The YcgL domain-containing protein from Psittacicella offers a binder a chemically mixed site. Hydrophobic side chains on its strands and helices lie beside acidic and basic ones, with a polar loop nearby. A nanobody has to cover the greasy surface without stranding charges or hydrogen-bonding groups away from water. All structures and binding effects here come from computation, and none has been measured.

Target sequence, possibly one domain of the protein: MLVSVYVTKDSKFFLYVPFNPKFKNNLELYEDIPTEVKAKFKDGRFIKTINIKEKKLVQISNEEEFNQALANNGFYLFKIDESFVEKQIQQHLKTK

Starting nanobody: EVQLVESGGGLVQAGGSLRLSCVASGINFRSAILAWYRQPPGNERDWVATITPERTYYADSVKGRFTVSRDNAKNTLYLQMNSLEPEDTATYYCWDLVHDIWGQGTLVTVSS

The two are predicted to dock like this:
């Protein structure tokens, strides 16, 4: 499954959506995404498209929550903050 | 285009010091979340330190010996390494969490 990744200008929020080649990375064409979510990304940028079956997303700590959000809502939104950074560090420490 | 380039690695005797640099381009450096990792020869990659706009985190093995800093004007992340020990021998990488991009690495060899 291909997923497109967007980030806000300040790099505090990430948005993941199912890839649609017809939209040419234009978030406004995604009707399932609430207007208030799209507004956060008005001056943001497209980062990449990734095949989530082949590569793990570094920013995703809970794959079940991510998959359910894509299936149920058509997008996944999250904030990078100090709590997320601390979790990412602890995950690296635990895999040792 | 996002790019990270490490430099400053080399051979140093135990007890010595070395400063590594990571020059970033194509990112919003002031808001970046950046990290130093190292990979000892034949071993897995180990976390060293992480810096956010608000604070810095260190692995226990380097606390008090290593200091991370940055120069926003030069888009450069630094790792100051003091009191180096042979177990600090590794290839050191910088990493950008937002873009999930790694530098090419710079080798540090600490001889006894």
């Amino acid at each position: 499954m291909l997923v497109s990744v967007y980030v806000t200008k300040d790099s505090k929020f990430f948005l993941y959506v199912p890839f649609n080649p017809k939209f040419k990375n234009n978030l406004e064409l995604y009707e399932d995404i609430p207007t208030e979510v799209k507004a956060k990304f008005k001056d943001g940028r497209f980062i990449k498209t990734i095949n989530i079956k082949e590569k793990k997303l570094v920013q995703i700590s809970n794959e079940e929550e991510f998959n359910q959000a894509l299936a149920n809502n058509g997008f996944y939104l999250f904030k990078i903050d100090e709590s997320f950074v601390e979790k990412q560090i602890q995950q690296h420490l635990k895999t040792k | 285009e996002v790019q990270l380039v490490e430099s400053g690695g080399g051979l140093v005797q135990a007890g010595g010091s070395l400063r590594l640099s990571c020059v970033a381009s194509g990112i919003n450096f002031r808001s970046a979340i950046l990290a130093w990792y190292r990979q000892p020869p034949g071993n897995e990659r180990d976390w060293v330190a992480t810096i956010t706009p608000e604070r810095t985190y260190y692995a226990d093995s380097v606390k008090g010996r290593f200091t991370v800093s940055r120069d926003n004007a030069k888009n450069t992340l630094y790792l100051q390494m003091n009191s180096l020990e042979p177990e600090d021998t590794a290839t050191y990488y910088c990493w950008d969490l937002v873009h999930d991009i790694w530098g090419q690495g710079t080798l540090v060899t600490v001889s006894s």

Numbering is sequential along each chain rather than by an antibody scheme. Each trial alters the incumbent, the best nanobody so far, and is compared with it.

## Trial 1: V98L

V98, in CDR3, rests against target V7 and F14, and its backbone hydrogen-bonds to target Q59. With leucine here the design ranks far worse, and no reliable binding mode emerges. Leucine is larger and branches farther from the backbone, a shape that may not fit.

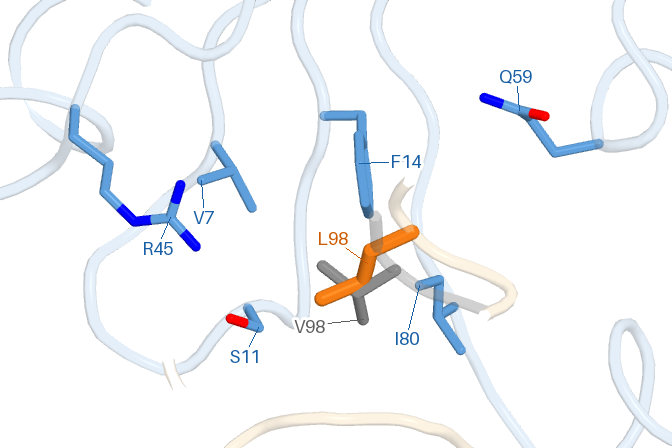
V98L near target V7, F14 and Q59, with the old side chain gray, the new one orange and target residues blue. Throughout, dashed lines are the polar contacts of just the one model drawn; the text counts only contacts that most of the models share.

## Trial 2: N28D

N28, in CDR1, hydrogen-bonds to the backbone of target K9. Replacing it with aspartate leaves the ranking about the same, so the starting design stays. D28 only grazes target K9 and R45, and binder L97 loses contact with target Q88. The original hydrogen bond appears dispensable.

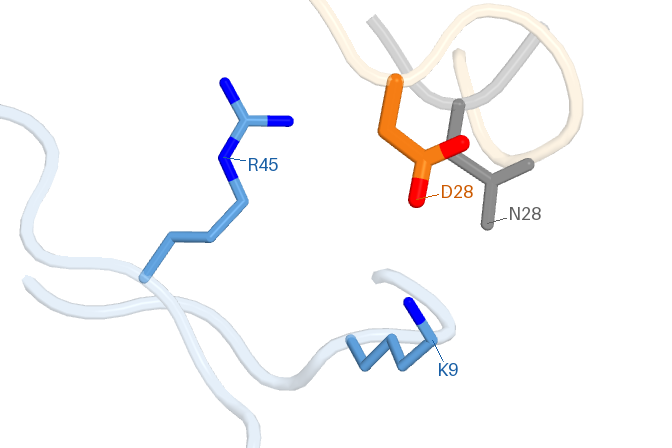
N28D with target K9 and R45.

## Trial 3: I33V and L97I

I33 in CDR1 touches target I80. L97 in CDR3 lies against target F84 and Q88, with a backbone hydrogen bond to Q59. The pair is predicted to destabilize the complex severely, and the model cannot place the binder with confidence. Both substitutions preserve hydrophobicity, which suggests that shape matters, though either could be responsible.

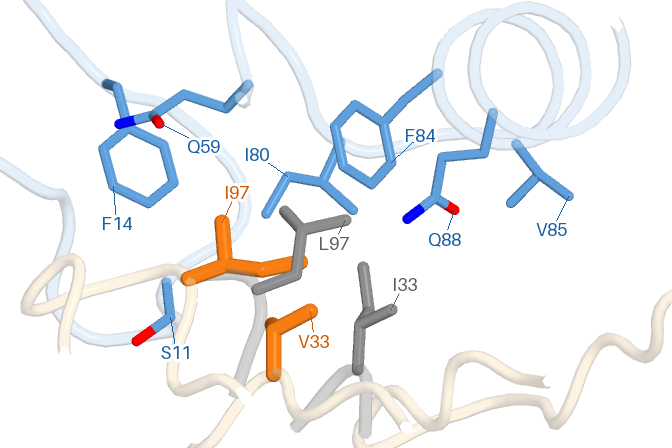
I33V and L97I near target I80, F84, V85 and Q88.

## Trial 4: E54K and V98Y

E54 in CDR2 has no steady partner, while V98 meets target V7, F14 and Q59. Together the substitutions rank worse, and the binding mode is uncertain. Tyrosine may be too bulky for the space valine fills, but its effect cannot be separated from the charge reversal.

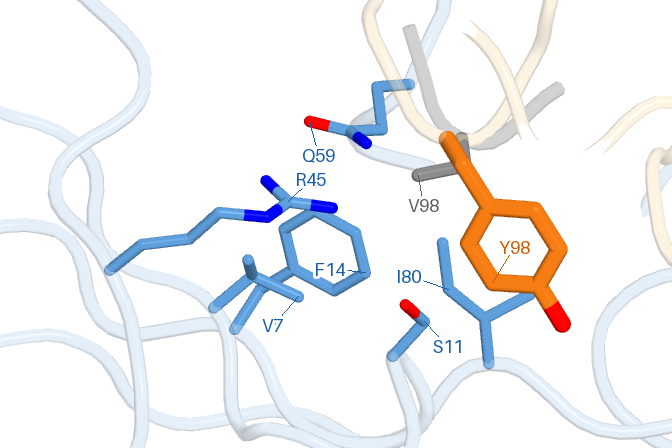
V98Y near target V7, F14 and Q59.

## Trial 5: D100M

D100, in CDR3, sits against target V58. Methionine is predicted to destabilize the complex, and no dependable pose is found. A hydrophobic neighbor apparently does not guarantee a place for a hydrophobic side chain; the contacts offer no further explanation.

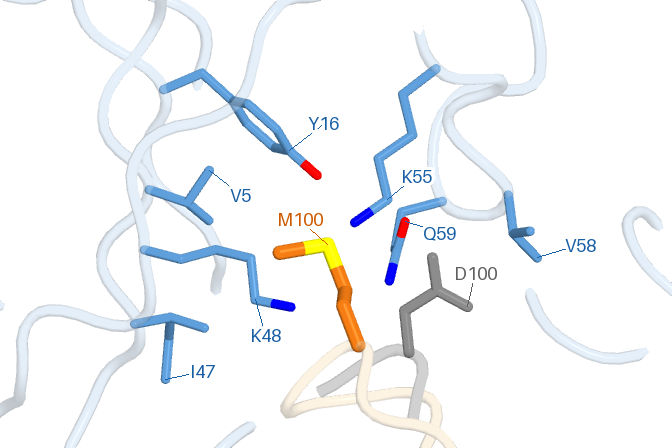
D100M near target K55, V58 and Q59.

## Trial 6: I33F

Phenylalanine replaces the isoleucine that touches target I80. The ranking is essentially unchanged and the incumbent stays. F33 reaches both I80 and V85 on the target, binder T52 meets target E82, and binder D100 forms a salt bridge with target K55. There seems to be room for a ring, but added contacts need not bring a gain.

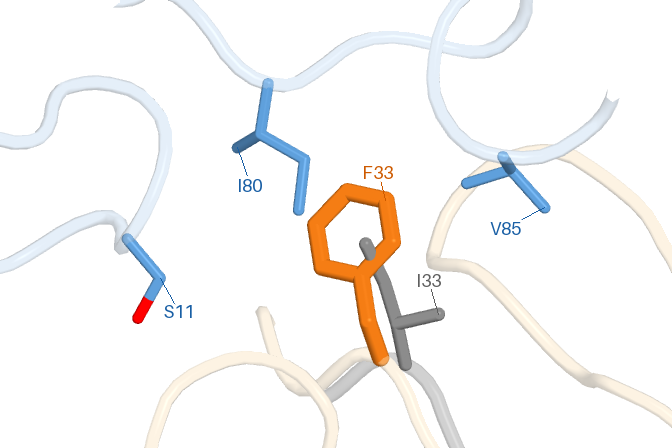
I33F with target S11, I80 and V85.

## Trial 7: Y57L and H99E

Y57 in CDR2 hydrogen-bonds to target E82 and covers V85, E86 and I89. H99 in CDR3 touches target I47. This variant ranks worse. L57 merely brushes target V85 and I89, while E99 gains a salt bridge to target R45 and a backbone hydrogen bond to K48. Binder D100 also pairs with target K55. Losing the tyrosine's contacts may outweigh these additions, though neither substitution is tested alone.

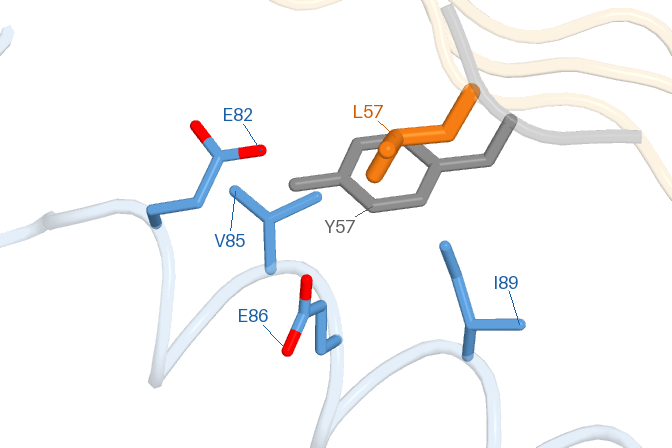
Y57L with target E82, V85, E86 and I89.

## Trial 8: V98I

Isoleucine replaces the valine beside target V7 and F14. The substitution is predicted to stabilize the complex, and this design becomes the incumbent. I98 keeps both contacts and the backbone hydrogen bond to target Q59. Unlike leucine, isoleucine retains valine's branch next to the backbone, so its extra carbon probably fills space without upsetting the fit.

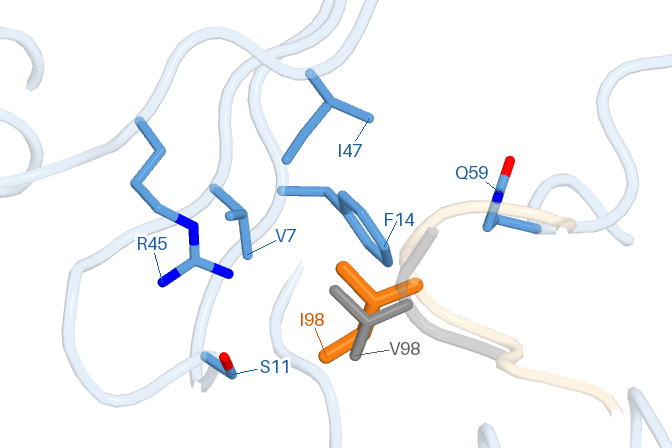
V98I with target V7, F14 and Q59.

## Trial 9: E54Q

In the new incumbent, E54 forms a salt bridge with target K12. Glutamine makes no appreciable difference to the ranking and is not kept. Q54 has no steady partner, suggesting that the bridge is worth little, perhaps because water competes for both charges.

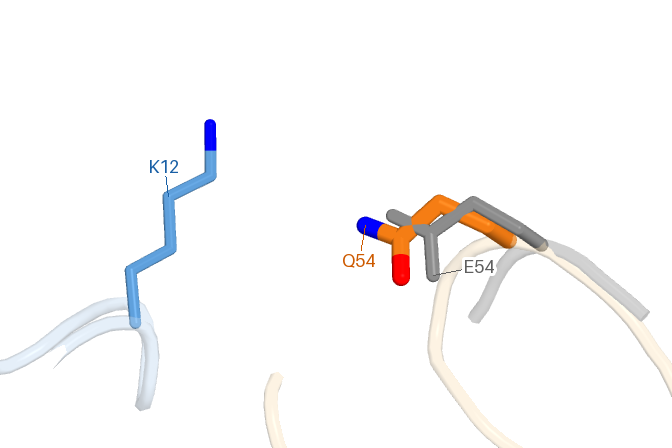
E54Q with target K12.

## Trial 10: R55H and Y57R

In CDR2, R55 now contacts target E82 and forms a salt bridge with it, while Y57 lies over target V85, E86 and I89. The double substitution ranks better, and both changes are carried forward.

H55 still touches E82, and R57 forms a salt bridge with E86. Binder Y37 and T50 gain contacts with target I89, and binder L97 trades target F84 for V85. Binder T52 leaves V85, and the bridge from binder D46 to target K96 disappears. Moving the positive charge may suit this acidic helix, but the credit belongs to the pair.

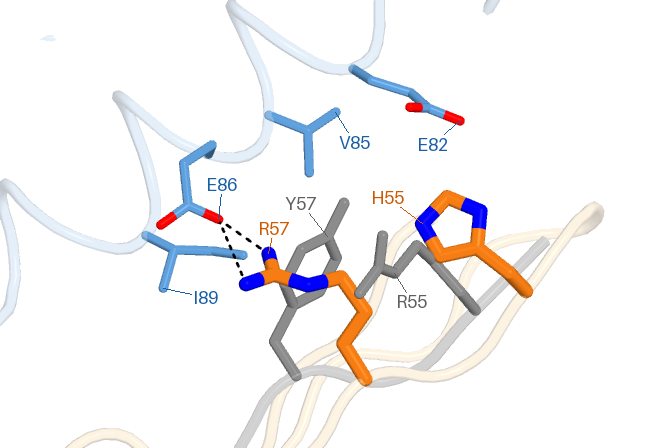
R55H and Y57R with target E82, V85, E86 and I89.

## Trial 11: S31I

S31, in CDR1, nestles against target D10 and hydrogen-bonds to the K9 backbone and to S11. Isoleucine ranks far worse, leaving no trustworthy pose. It lacks serine's hydroxyl and probably crowds this polar loop.

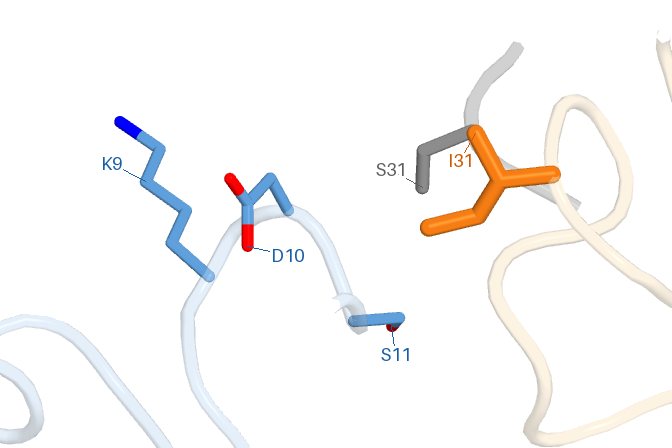
S31I near target K9, D10 and S11.

## Trial 12: H99D

H99 now makes only glancing contact with target R45, I47 and K48. Aspartate is predicted to stabilize the complex and joins the incumbent. D99 forms a salt bridge with target R45, and binder L97 regains target F84. Backbone hydrogen bonds from binder G26 to target R45 and from L97 to target Q59 are lost. An acid plausibly suits this basic patch; glutamate made the same bridge in trial 7, where Y57L may have masked any benefit.

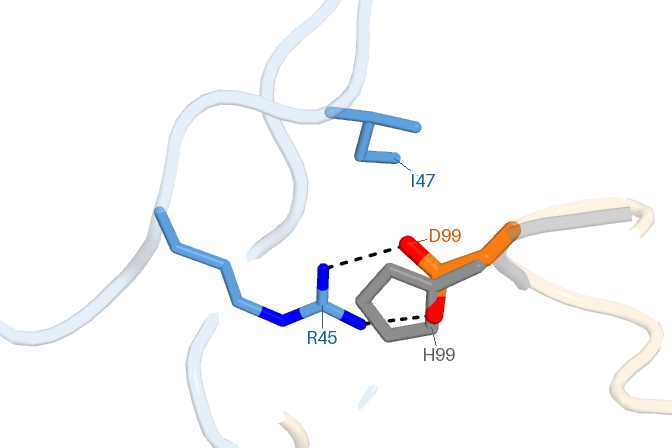
H99D with target R45 and I47.

## Trial 13: L97M and I98N

L97 contacts target F84, V85 and Q88, and I98 contacts target V7, S11 and F14. Changing both ranks far worse, with no convincing placement of the binder. Asparagine would put a polar amide against hydrophobic surface, a likely cost, although the more flexible methionine may contribute.

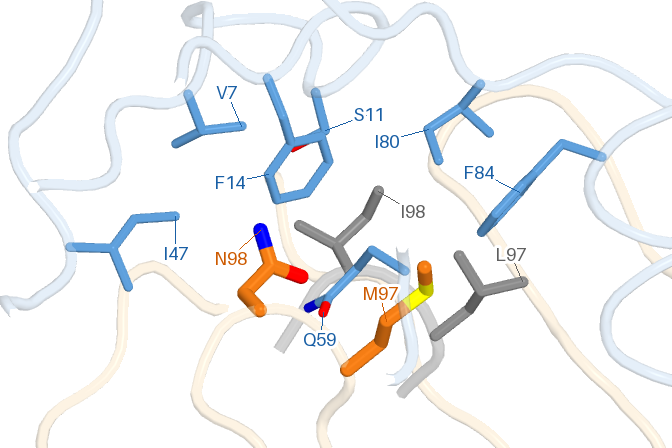
L97M and I98N near target V7, F14 and F84.

## Trial 14: N28D

Aspartate again replaces N28, which still hydrogen-bonds to the target K9 backbone. On this incumbent it ranks worse. The binder shifts, with D28 bridging to target R45 and touching I47, and binder D99 pairing with target K48. Binder R30 ends up near the like-charged target R45, and binder S31 loses contacts with target K9, D10 and S11. The new salt bridges seem to come at the loop's expense, so a substitution tolerated on one background can be costly on another.

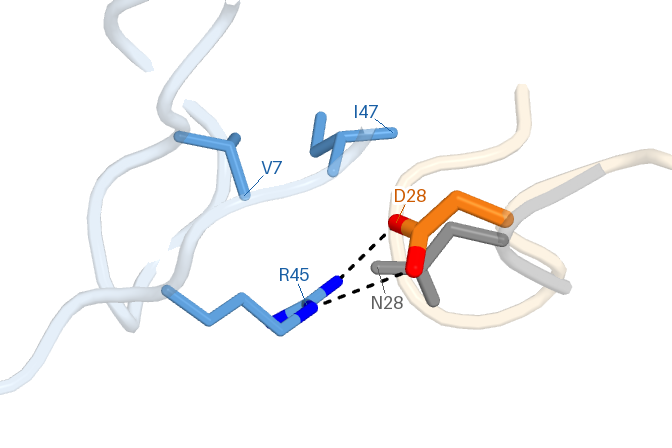
N28D with target V7, R45 and I47, the old binder laid onto the new pose.

## Trial 15: L97Y

Tyrosine replaces the leucine lying against target F84, V85 and Q88. The predicted effect is destabilizing. Y97 leaves F84 but spreads across target F14, V58, Q59, V85, Q88 and I89, hydrogen-bonding to Q59 and Q88. Binder CDR2 gains contacts too, but binder R45 and D100 lose their hydrogen bonds to target H92, and binder W95 loses target Q88. The ring may win its own contacts by displacing its neighbors.

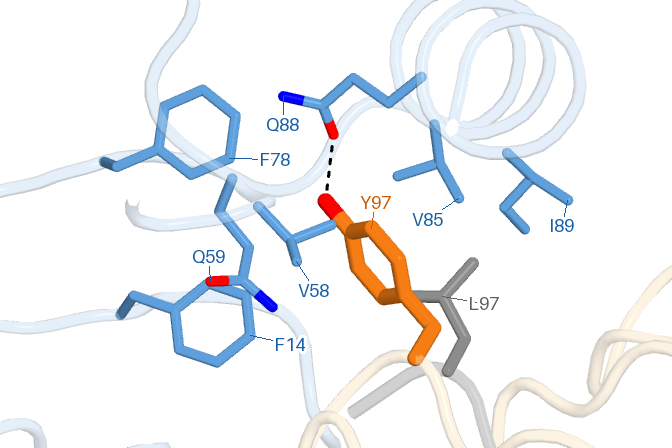
L97Y with target F14, V58, Q59, V85, Q88 and I89.

## Trial 16: S31K and L97Q

S31 engages the target loop from K9 to S11, and L97 rests on target F84, V85 and Q88. These substitutions are predicted to destabilize the complex greatly, and the pose is unresolved. Lysine may overfill serine's space, and glutamine offers less hydrophobic surface than leucine; either could account for the loss.

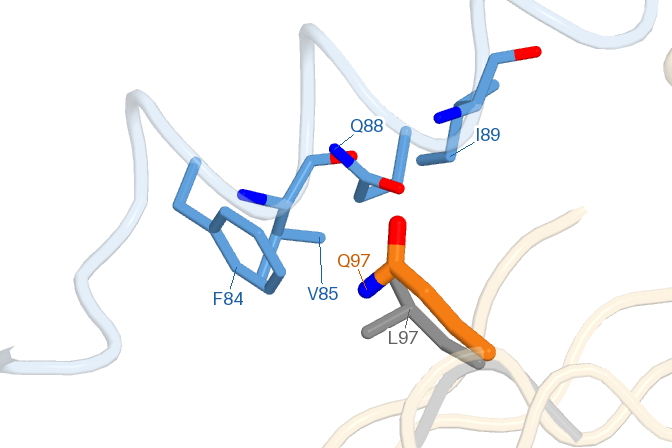
L97Q near target F84, V85, Q88 and I89, the variant laid onto the earlier design's pose.

## Trial 17: I33F and D99Y

I33 now touches target V85, and D99 pairs with target R45. The variant ranks far worse. F33 reaches target S11, I80 and V85, while Y99 hydrogen-bonds to target R45 and touches I47. Binder E54 loses its bridge to target K12, and binder I98 trades target S11 for I47. Removing the charge at 99 is the likelier cause, since I33F alone was neutral, but that was on a different background.

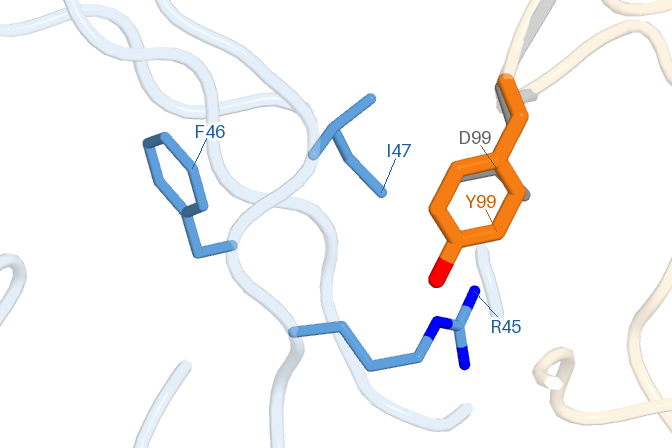
D99Y with target R45, F46 and I47.

## Trial 18: R57G

R57 forms a salt bridge with target E86. With glycine, the ranking is far worse. G57 scarcely reaches target V85 and E86, and the binder shifts: I33 moves from target V85 to S11, F14 and I80, while binder N28 and S31 lose hydrogen bonds to the target loop. Arginine probably helps hold the orientation, although glycine's flexibility could also matter.

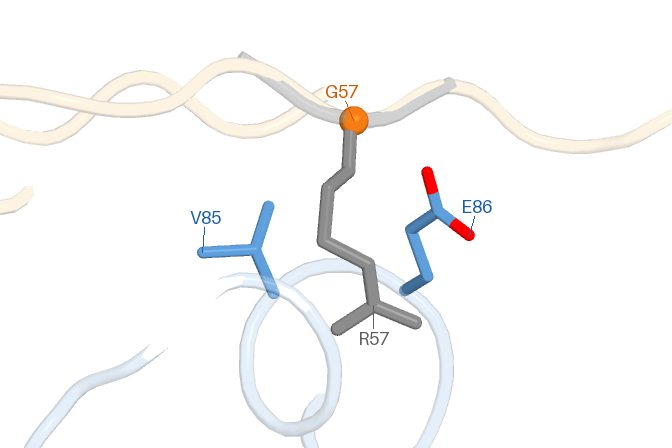
R57G with target V85 and E86, the old binder laid onto the new pose.

## Trial 19: N28Y

Tyrosine replaces the asparagine bonded to the target K9 backbone. The design ranks about level with the incumbent, which stays. Y28 lies along target K9, G44 and R45 and hydrogen-bonds to the D43 backbone, while binder Y37 loses target L93. These exchanges appear to cancel.

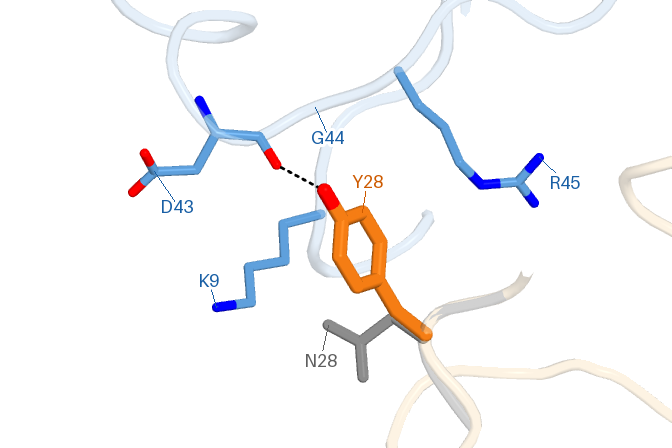
N28Y with target K9, D43, G44 and R45.

## What the predictions favor

The best design carries R55H, Y57R, V98I and H99D. It ranks far better than the start, and its interface is predicted with moderate confidence.

Final nanobody: EVQLVESGGGLVQAGGSLRLSCVASGINFRSAILAWYRQPPGNERDWVATITPEHTRYADSVKGRFTVSRDNAKNTLYLQMNSLEPEDTATYYCWDLIDDIWGQGTLVTVSS

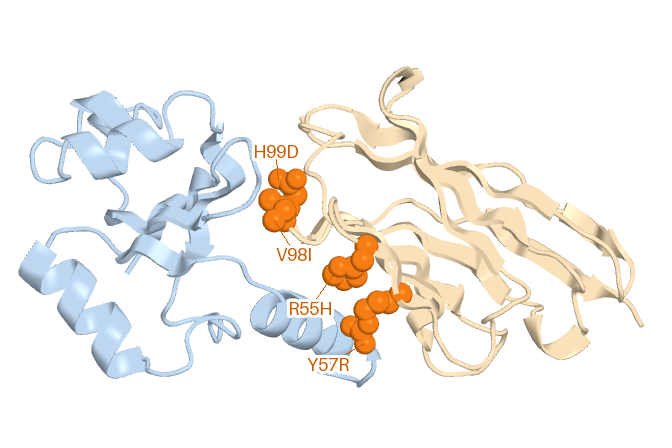
The whole final complex, with the target pale blue, the binder pale orange and side chains that differ from the start as orange spheres.

The predictions favor a closely fitted hydrophobic pair in CDR3: leucine at 97 against target F84, V85 and Q88, and isoleucine at 98 against target V7 and F14. Around them, they favor aspartate at 99 facing target R45, arginine at 57 facing target E86 (adopted along with H55), and a small, hydrogen-bonding serine at 31 against the target's K9 to S11 loop. Binder Y37, W47 and W95 cover the target helix around I89 and H92, though their importance is untested.

Binder positions 28, 33 and 54 each tolerate some change without gain, depending on background. The changes to avoid are bulk at 31, glycine at 57, tyrosine at 97, leucine at 98 and methionine at 100, and probably polar residues at 97 or 98 and loss of the acid at 99. On this target, an added contact is not predicted to pay when it dislodges those already holding the binder in place.